How does a protein get a grip on a surface where acidic side chains sit among valines, a tyrosine and small polar groups? Any polar group it covers must give up water and needs something in return. That is the problem posed by this site on the HMA domain of the cadmium, zinc and cobalt-transporting ATPase from Bacillus subtilis. Every structure and binding outcome here is computed, not measured.

Here is the target: VKQEYVLDGLDCSNCARKIENGVKGIKGINGCAVNFAASTLTVSADGKEEQWVTNKVEKKVKSIDPHVT

Our starting binder is a 124-residue nanobody: QVQLQESGGGLVQPGGSLRLSCAASGFTFSDYLMSWVRQAPEKGLEWVSTISRHGDRTYYKDSVKGRFTVSRDNAKNTLYLQMNSLKPEDAAQYYCARNRFLLYNYGGGNYDLRGQGTQVTVSS

Modelled complex:
Amino acid sequence: VKQEYVLDGLDCSNCARKIENGVKGIKGINGCAVNFAASTLTVSADGKEEQWVTNKVEKKVKSIDPHVT
Amino acid sequence: QVQLQESGGGLVQPGGSLRLSCAASGFTFSDYLMSWVRQAPEKGLEWVSTISRHGDRTYYKDSVKGRFTVSRDNAKNTLYLQMNSLKPEDAAQYYCARNRFLLYNYGGGNYDLRGQGTQVTVSS
């Protein structure tokens, strides 16, 4: 599955890099890219359900930057 | 009681315009991303547009980009959708939806609240 998420509240490129790297480290994630200008995160996770990906990404993003929603 | 109430639908000719409104009550409107979704007869729910909490970022389905504009007024707890250059394929029941936290997706949403909808009919 491929999902695109809004990272509302993302306000620094260093935070964007940390989020991208953190999400890439989740087992089951095939690819990940943060577009800082658009405040979006694209995630690919072959063989995973949408809700599974969303739950994992949400937890990871909140752990890195709790101001992002 | 937590509610979303859509209004502003109607009948319009192709090429015409409508402005939809969605009044929110019973929750802190400014804490949520909000979306417009729509449903045509015998079709599933289709994502149309999403707006960030402060209104500074907007996102649109490709087929409506350049024609639809989403906006919000957090002081009035109201979400808007300006629809220009309407086409027959835009005819649907339009719903205001509250996004669950952190989710924007291409074909369906993680929404935890929506209203009863407002009908948009486009006829030649």

Numbering runs sequentially along each chain, with no antibody scheme. Mutations are always on the binder, and each design builds on the best design so far.

We begin with R53->K in CDR2. The starting binder has no reliably placed complex, so we cannot say what the arginine touches. Predicted binding goes down. The lysine variant cannot be placed either, which leaves the loss unexplained, and we keep R53.

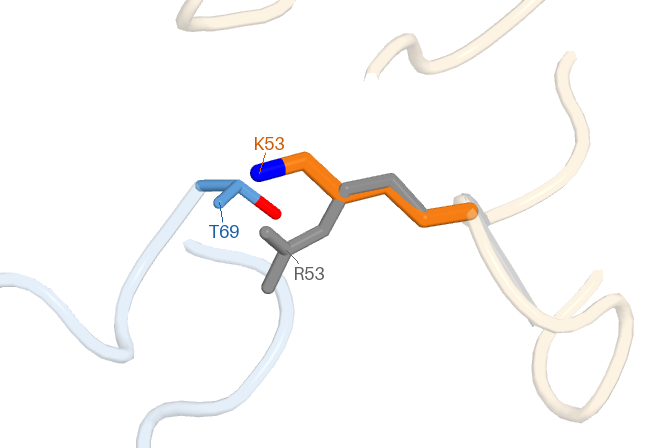
R53->K near target T69, with the old binder laid onto the new pose, the old side chain gray, the new one orange and target residues blue. Each close-up shows one of several predicted models, with close polar atoms joined by dashes; the text goes by what most predictions agree on, which may be fewer bonds.

Next come R57->H in CDR2 and Y106->L in CDR3, again with no known contacts beforehand. This variant is predicted to bind more tightly than the start, and we carry both forward. A defined complex emerges: H57 lies against target A38 and S39, hydrogen bonding to S39 and the backbone of A37. Binder L106 pairs backbones with target E4 and rests on E4 and V6. Either mutation could be helping.

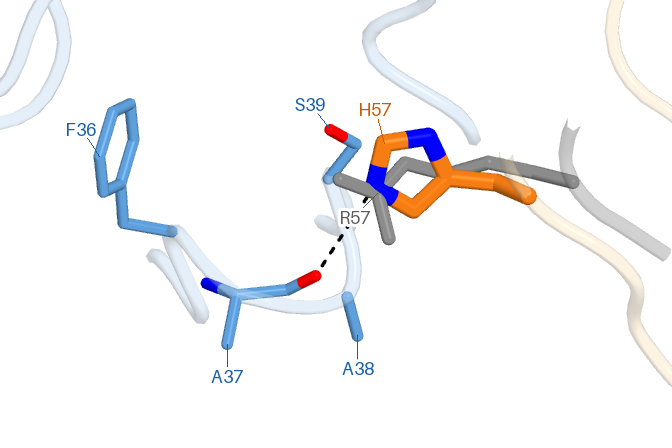
R57->H beside target F36, A37, A38 and S39.

Consider H57->R, which takes the histidine off target A37, A38 and S39 while leaving binder L106. Predicted affinity is lowered, and the binder's placement becomes uncertain again. So the histidine matters in its own right, perhaps because a compact ring suits these small residues better than a long, flexible chain.

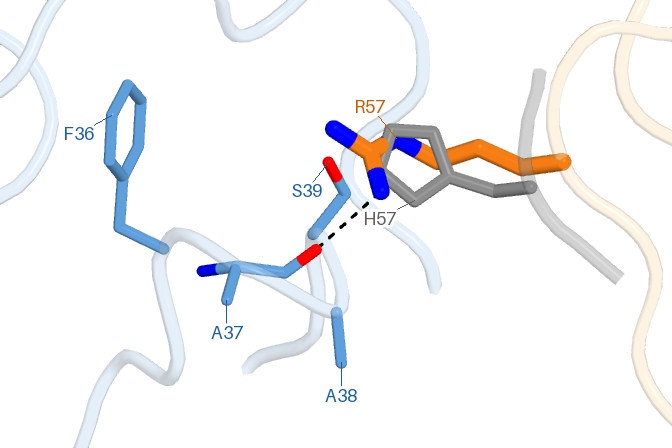
H57->R beside target F36, A37, A38 and S39.

Now take N99->A, Y104->F, N105->L and G109->D, all in CDR3. Binder N99 and G109 make no lasting contact. Y104 pairs backbones with target V6 and leans on it, while N105 touches target Y5 and hydrogen bonds to Q3 and E50. From the model, we would expect far tighter binding, and this becomes the best design so far. F104 keeps the tyrosine's contacts, L105 lies across target Q3, Y5 and E50, and the other two remain unengaged. Nonpolar packing at 105 is a plausible cause, though this design alone cannot assign credit.

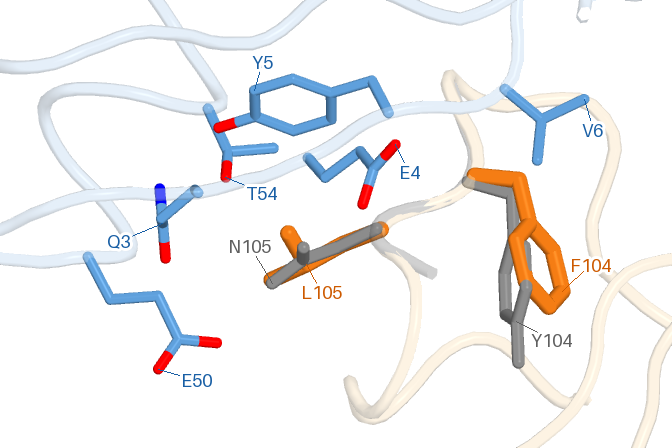
N105->L and Y104->F with target Q3, Y5, V6 and E50.

We turn to L33->Y in CDR1 together with L103->F. L33 touches target D8 and T69; L103 sits against target Y5, V57 and E58, its backbone hydrogen bonding to E58. After these mutations, the binder is predicted to bind far more loosely, and no dependable complex remains. One or both rings may be too bulky, so the leucines stay.

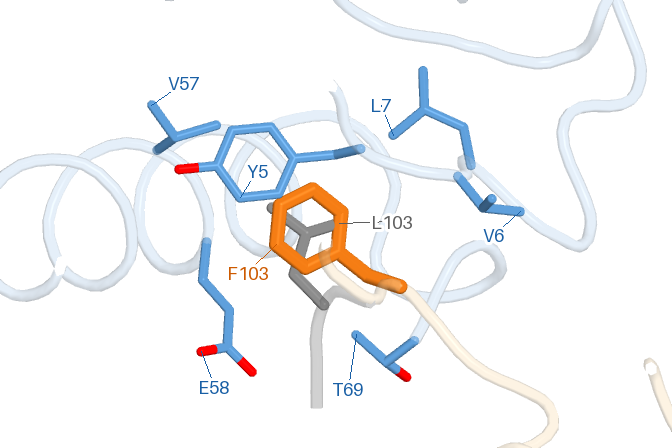
L103->F among target Y5, L7, V57 and E58.

What about L105->N alone, replacing the leucine that covers target Q3, Y5 and E50? Introduced into the best design so far, it produces a large loss in predicted binding. The asparagine still touches Y5 and regains hydrogen bonds to Q3 and E50, but binder R53 loses its bond to the backbone of target D8. The amide's hydrogen bonds probably fail to repay the cost of shedding water.

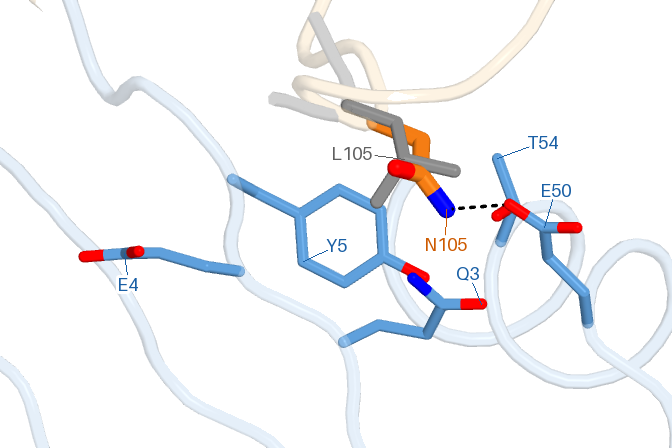
L105->N facing target Q3, Y5 and E50.

L105->T replaces the same leucine on the same patch. Predicted binding is about flat, and we keep leucine. Threonine touches only target Y5, so contact with Q3 and E50 seems dispensable. Unlike asparagine, both threonine and leucine offer a methyl group, which may be what the tyrosine ring favors.

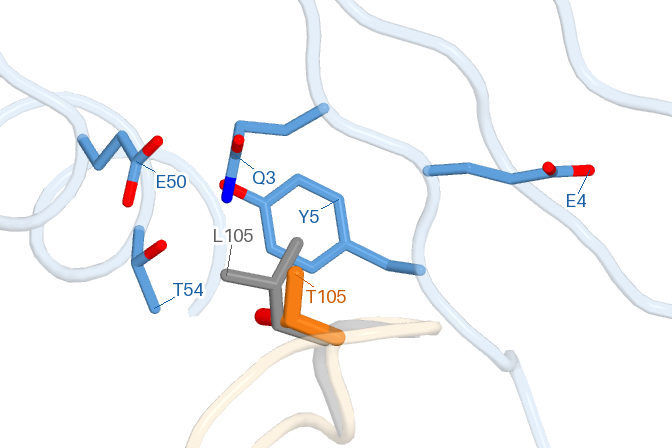
L105->T facing target Q3, Y5 and E50.

With L33->K, a positive charge replaces the leucine beside target D8 and T69. The modelled complex holds together far less tightly. Lysine touches target V6 and D8 and hydrogen bonds to T69, but forms no salt bridge. Meanwhile binder L103 loses its packing on target Y5 and V57 and its bond to E58. A poorly compensated charge may be unsettling CDR3, and L33 stays.

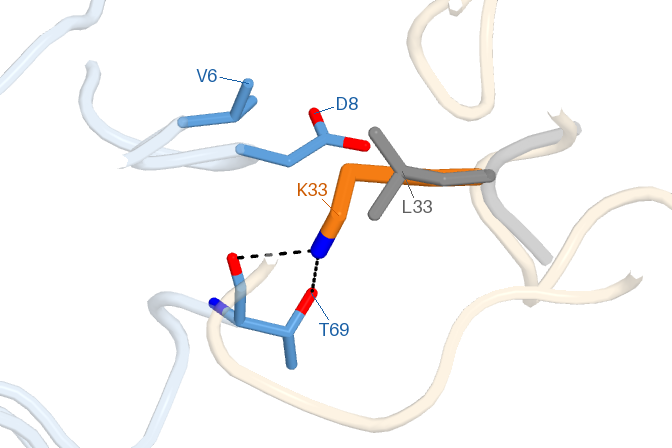
L33->K with target V6, D8 and T69.

Consider H57->T, L103->A, F104->M and L106->H. The histidine meets target A37 through S39, L103 meets target Y5, V57 and E58, and F104 and L106 pair backbones with target V6 and E4. Computed affinity is sharply lowered. The binder shifts: T57 disengages, A103 takes over the pairing with target V6, M104 moves to target Y5 and E50, and H106 hydrogen bonds to target E4 without pairing backbones. CDR3 seems to slip along the strand, though no single mutation can be blamed.

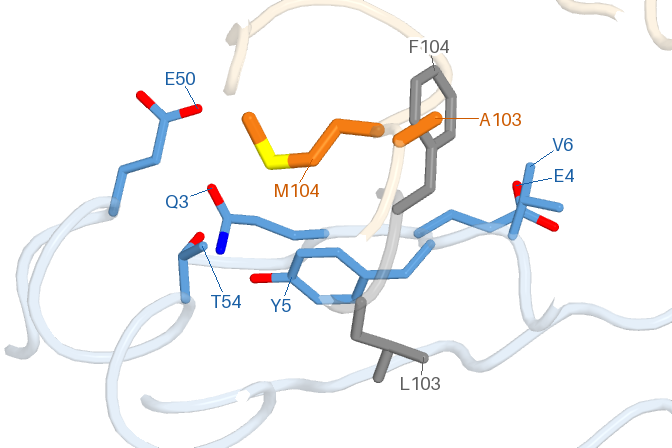
L103->A and F104->M near target Y5, V6 and E50, with the old binder laid onto the new pose.

L102->A shortens a leucine that rests on target E58. We would expect this variant, as modelled, to bind more tightly, and it becomes the best design so far. Alanine only grazes target E58 and T69, so new contacts do not explain the gain. Possibly it helps to withdraw a greasy side chain from a carboxylate.

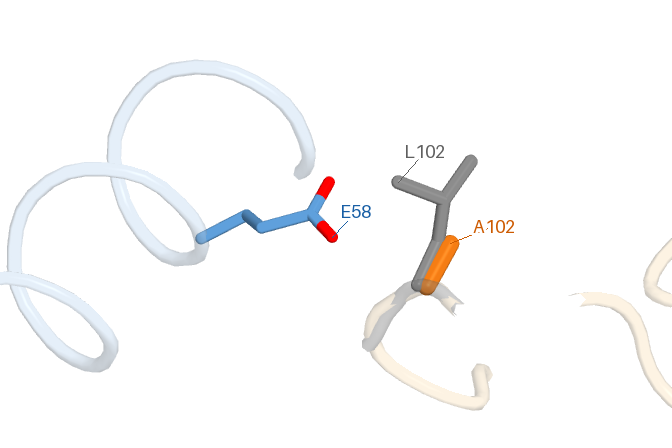
L102->A next to target E58.

Now we combine H57->R, R100->K, F104->Y and L106->E. H57 holds target A37 through S39, R100 has no regular partner, and F104 and L106 pair with target V6 and E4. After these mutations, predicted binding is far looser. The binder moves, and although R57, K100 and Y104 all find hydrogen bonds, both backbone pairings vanish and E106 loses contact. Repulsion between that glutamate and target E4 may contribute.

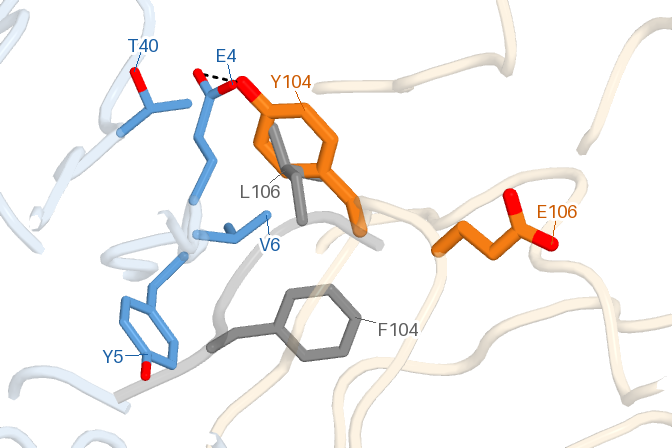
F104->Y and L106->E near target E4, Y5, V6 and T40, with the old binder laid onto the new pose.

The next design carries S52->N, A99->G, L103->I and N110->D. S52 just brushes target D8, L103 occupies its patch on target Y5, V57 and E58, and the others make no stable contact. The set produces a large loss in computed binding. N52 hydrogen bonds to target D8, and I103 exchanges target V57 for L7 and V61, but binder R53 and H57 lose their bonds to target T69 and S39. Altered branching or a floppier loop could be responsible.

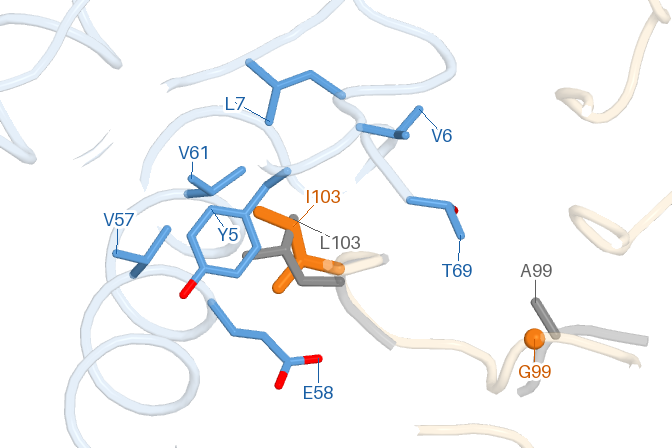
L103->I and A99->G with target Y5, L7, V57, E58 and V61.

H57->M puts a flexible thioether in place of the ring on target A37, A38 and S39. Predicted binding is down against the best design so far. Methionine touches only A38 and makes neither hydrogen bond, and binder Y59 loses its bond to the backbone of target S39. As with arginine, a flexible chain seems a poor substitute for the ring.

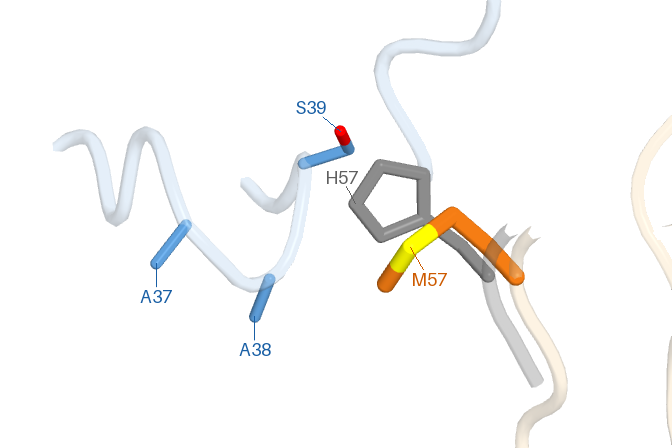
H57->M beside target A37, A38 and S39.

Take R53->S with H57->Y. R53 forms a salt bridge and backbone hydrogen bonds with target D8 and also bonds to target T69, while H57 bonds to target A37 and S39. This complex is predicted to be less tight. Serine manages a hydrogen bond to D8 without the salt bridge, and tyrosine covers A38 and S39 without hydrogen bonding. Lost polar contacts at either position could account for it.

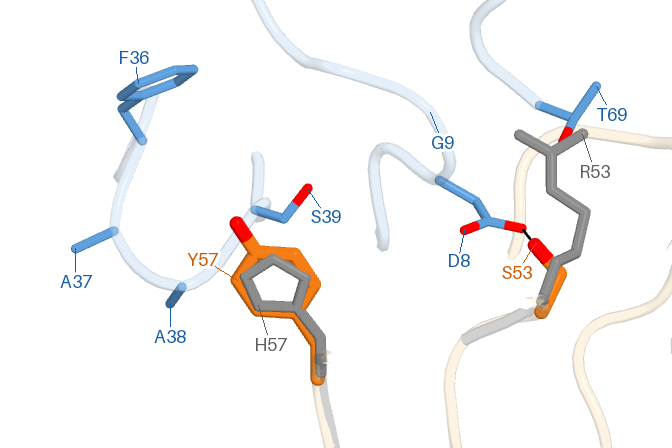
H57->Y and R53->S with target D8, A37, A38, S39 and T69.

Consider R53->S with L106->R, changing the arginine on target D8 and T69 and the leucine on target E4 and V6. Predicted affinity is greatly lowered. In a shifted complex, S53 still hydrogen bonds to D8, and binder R106 and R100 form salt bridges with target E4 and E58. These apparently cannot make up for losing the D8 salt bridge and the leucine's packing and backbone pairing.

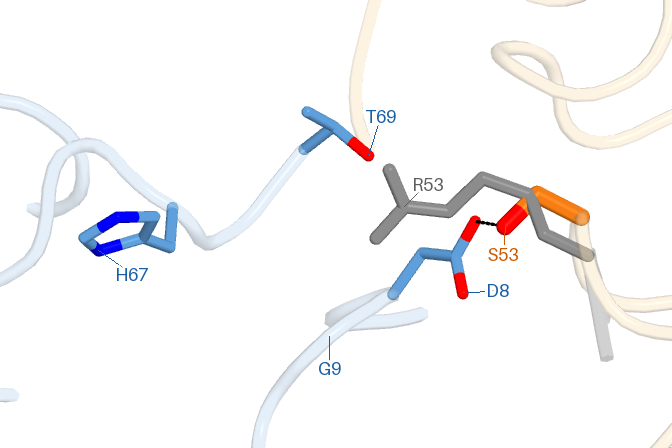
R53->S near target D8, G9, H67 and T69.

Next are D56->N, F101->G, L103->I and N110->D. Binder D56 sits near the like charge of target D8, L103 contacts target Y5, V57 and E58, and the other two have no consistent partner. The model leads us to expect weaker binding. N56 removes one acidic pairing, but D110 creates another with target E58. G101 stays unengaged, and I103 leaves target Y5 and V57 for L7, V61, K62 and V68. The new repulsion or the displaced packing may outweigh any relief.

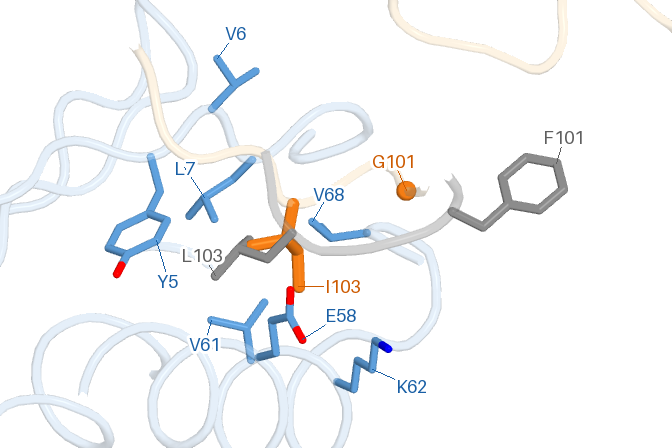
L103->I and F101->G with target Y5, L7, E58, V61, K62 and V68.

H57->F and A102->N change the histidine on target A37 through S39 and the alanine that skims target E58 and T69. Afterward, the binder is predicted to bind about as before, and neither is adopted. F57 covers target A38 and S39 without hydrogen bonds, while N102 gains one to target E58. A flat ring may be enough at 57, or the two mutations may offset each other.

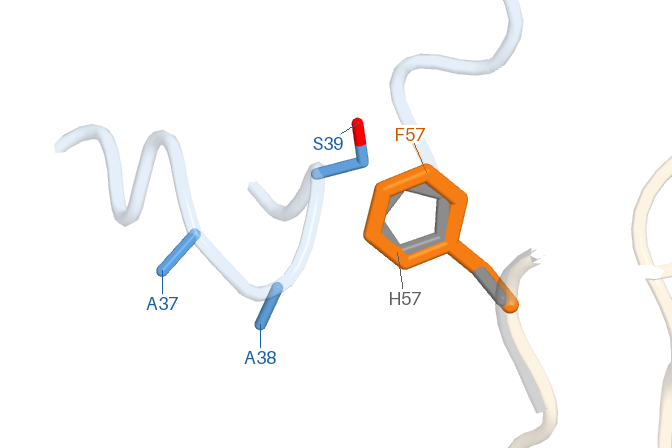
H57->F beside target A37, A38 and S39.

Now take D56->G, H57->R, A102->R and L103->Y. In that order, the old residues lie near target D8, on A37 through S39, lightly against E58 and T69, and on Y5, V57 and E58. Together the mutations produce a large loss in predicted binding, with no trustworthy complex to inspect. Arginine at 57 and a ring at 103 both appeared in earlier losses, but the cause here is unresolved.

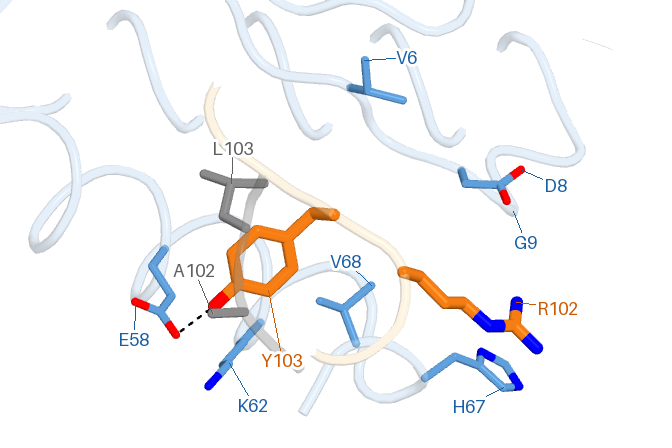
L103->Y and A102->R with target V6, D8, E58, K62 and H67.

The best design overall is therefore the one that introduced L102->A, which also carries R57->H, N99->A, Y104->F, N105->L, Y106->L and G109->D. It has a confidently modelled interface and is predicted to bind far better than the start.

Here is its sequence: QVQLQESGGGLVQPGGSLRLSCAASGFTFSDYLMSWVRQAPEKGLEWVSTISRHGDHTYYKDSVKGRFTVSRDNAKNTLYLQMNSLKPEDAAQYYCARARFALFLLGGDNYDLRGQGTQVTVSS

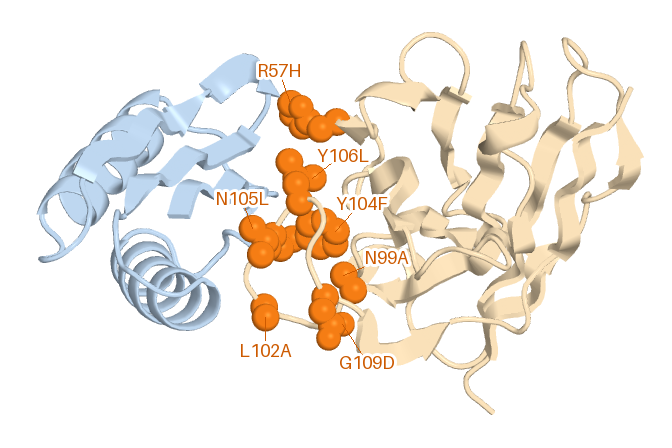
The whole final complex, with the target pale blue, the binder pale orange and side chains that differ from the start as orange spheres.

So what does this target want? The predictions favor a nonpolar stretch of CDR3 laid along its strand, with binder F104 and L106 pairing backbones with target V6 and E4. They favor leucine at binder 103, against target Y5, V57 and E58, although that position was only ever changed alongside others. At binder 105, leucine or threonine suits target Y5, and at 102 alanine does better than leucine.

In the other loops, they favor binder L33 and R53 at target D8, and a ring at binder 57 against target A38 and S39, with histidine the best supported. Binder Y59, never mutated, adds packing on target V6 and T40 and hydrogen bonds to the backbone of A38 and S39.

They disfavor asparagine at binder 105, lysine at 33 and long, flexible chains at 57. Designs with aromatic rings at 103 or charges at 106 also fare badly, though always in company with other mutations. Acidic as this site is, an extra hydrogen bond or salt bridge does not improve predicted binding in these designs when it comes at the expense of nonpolar packing or backbone pairing.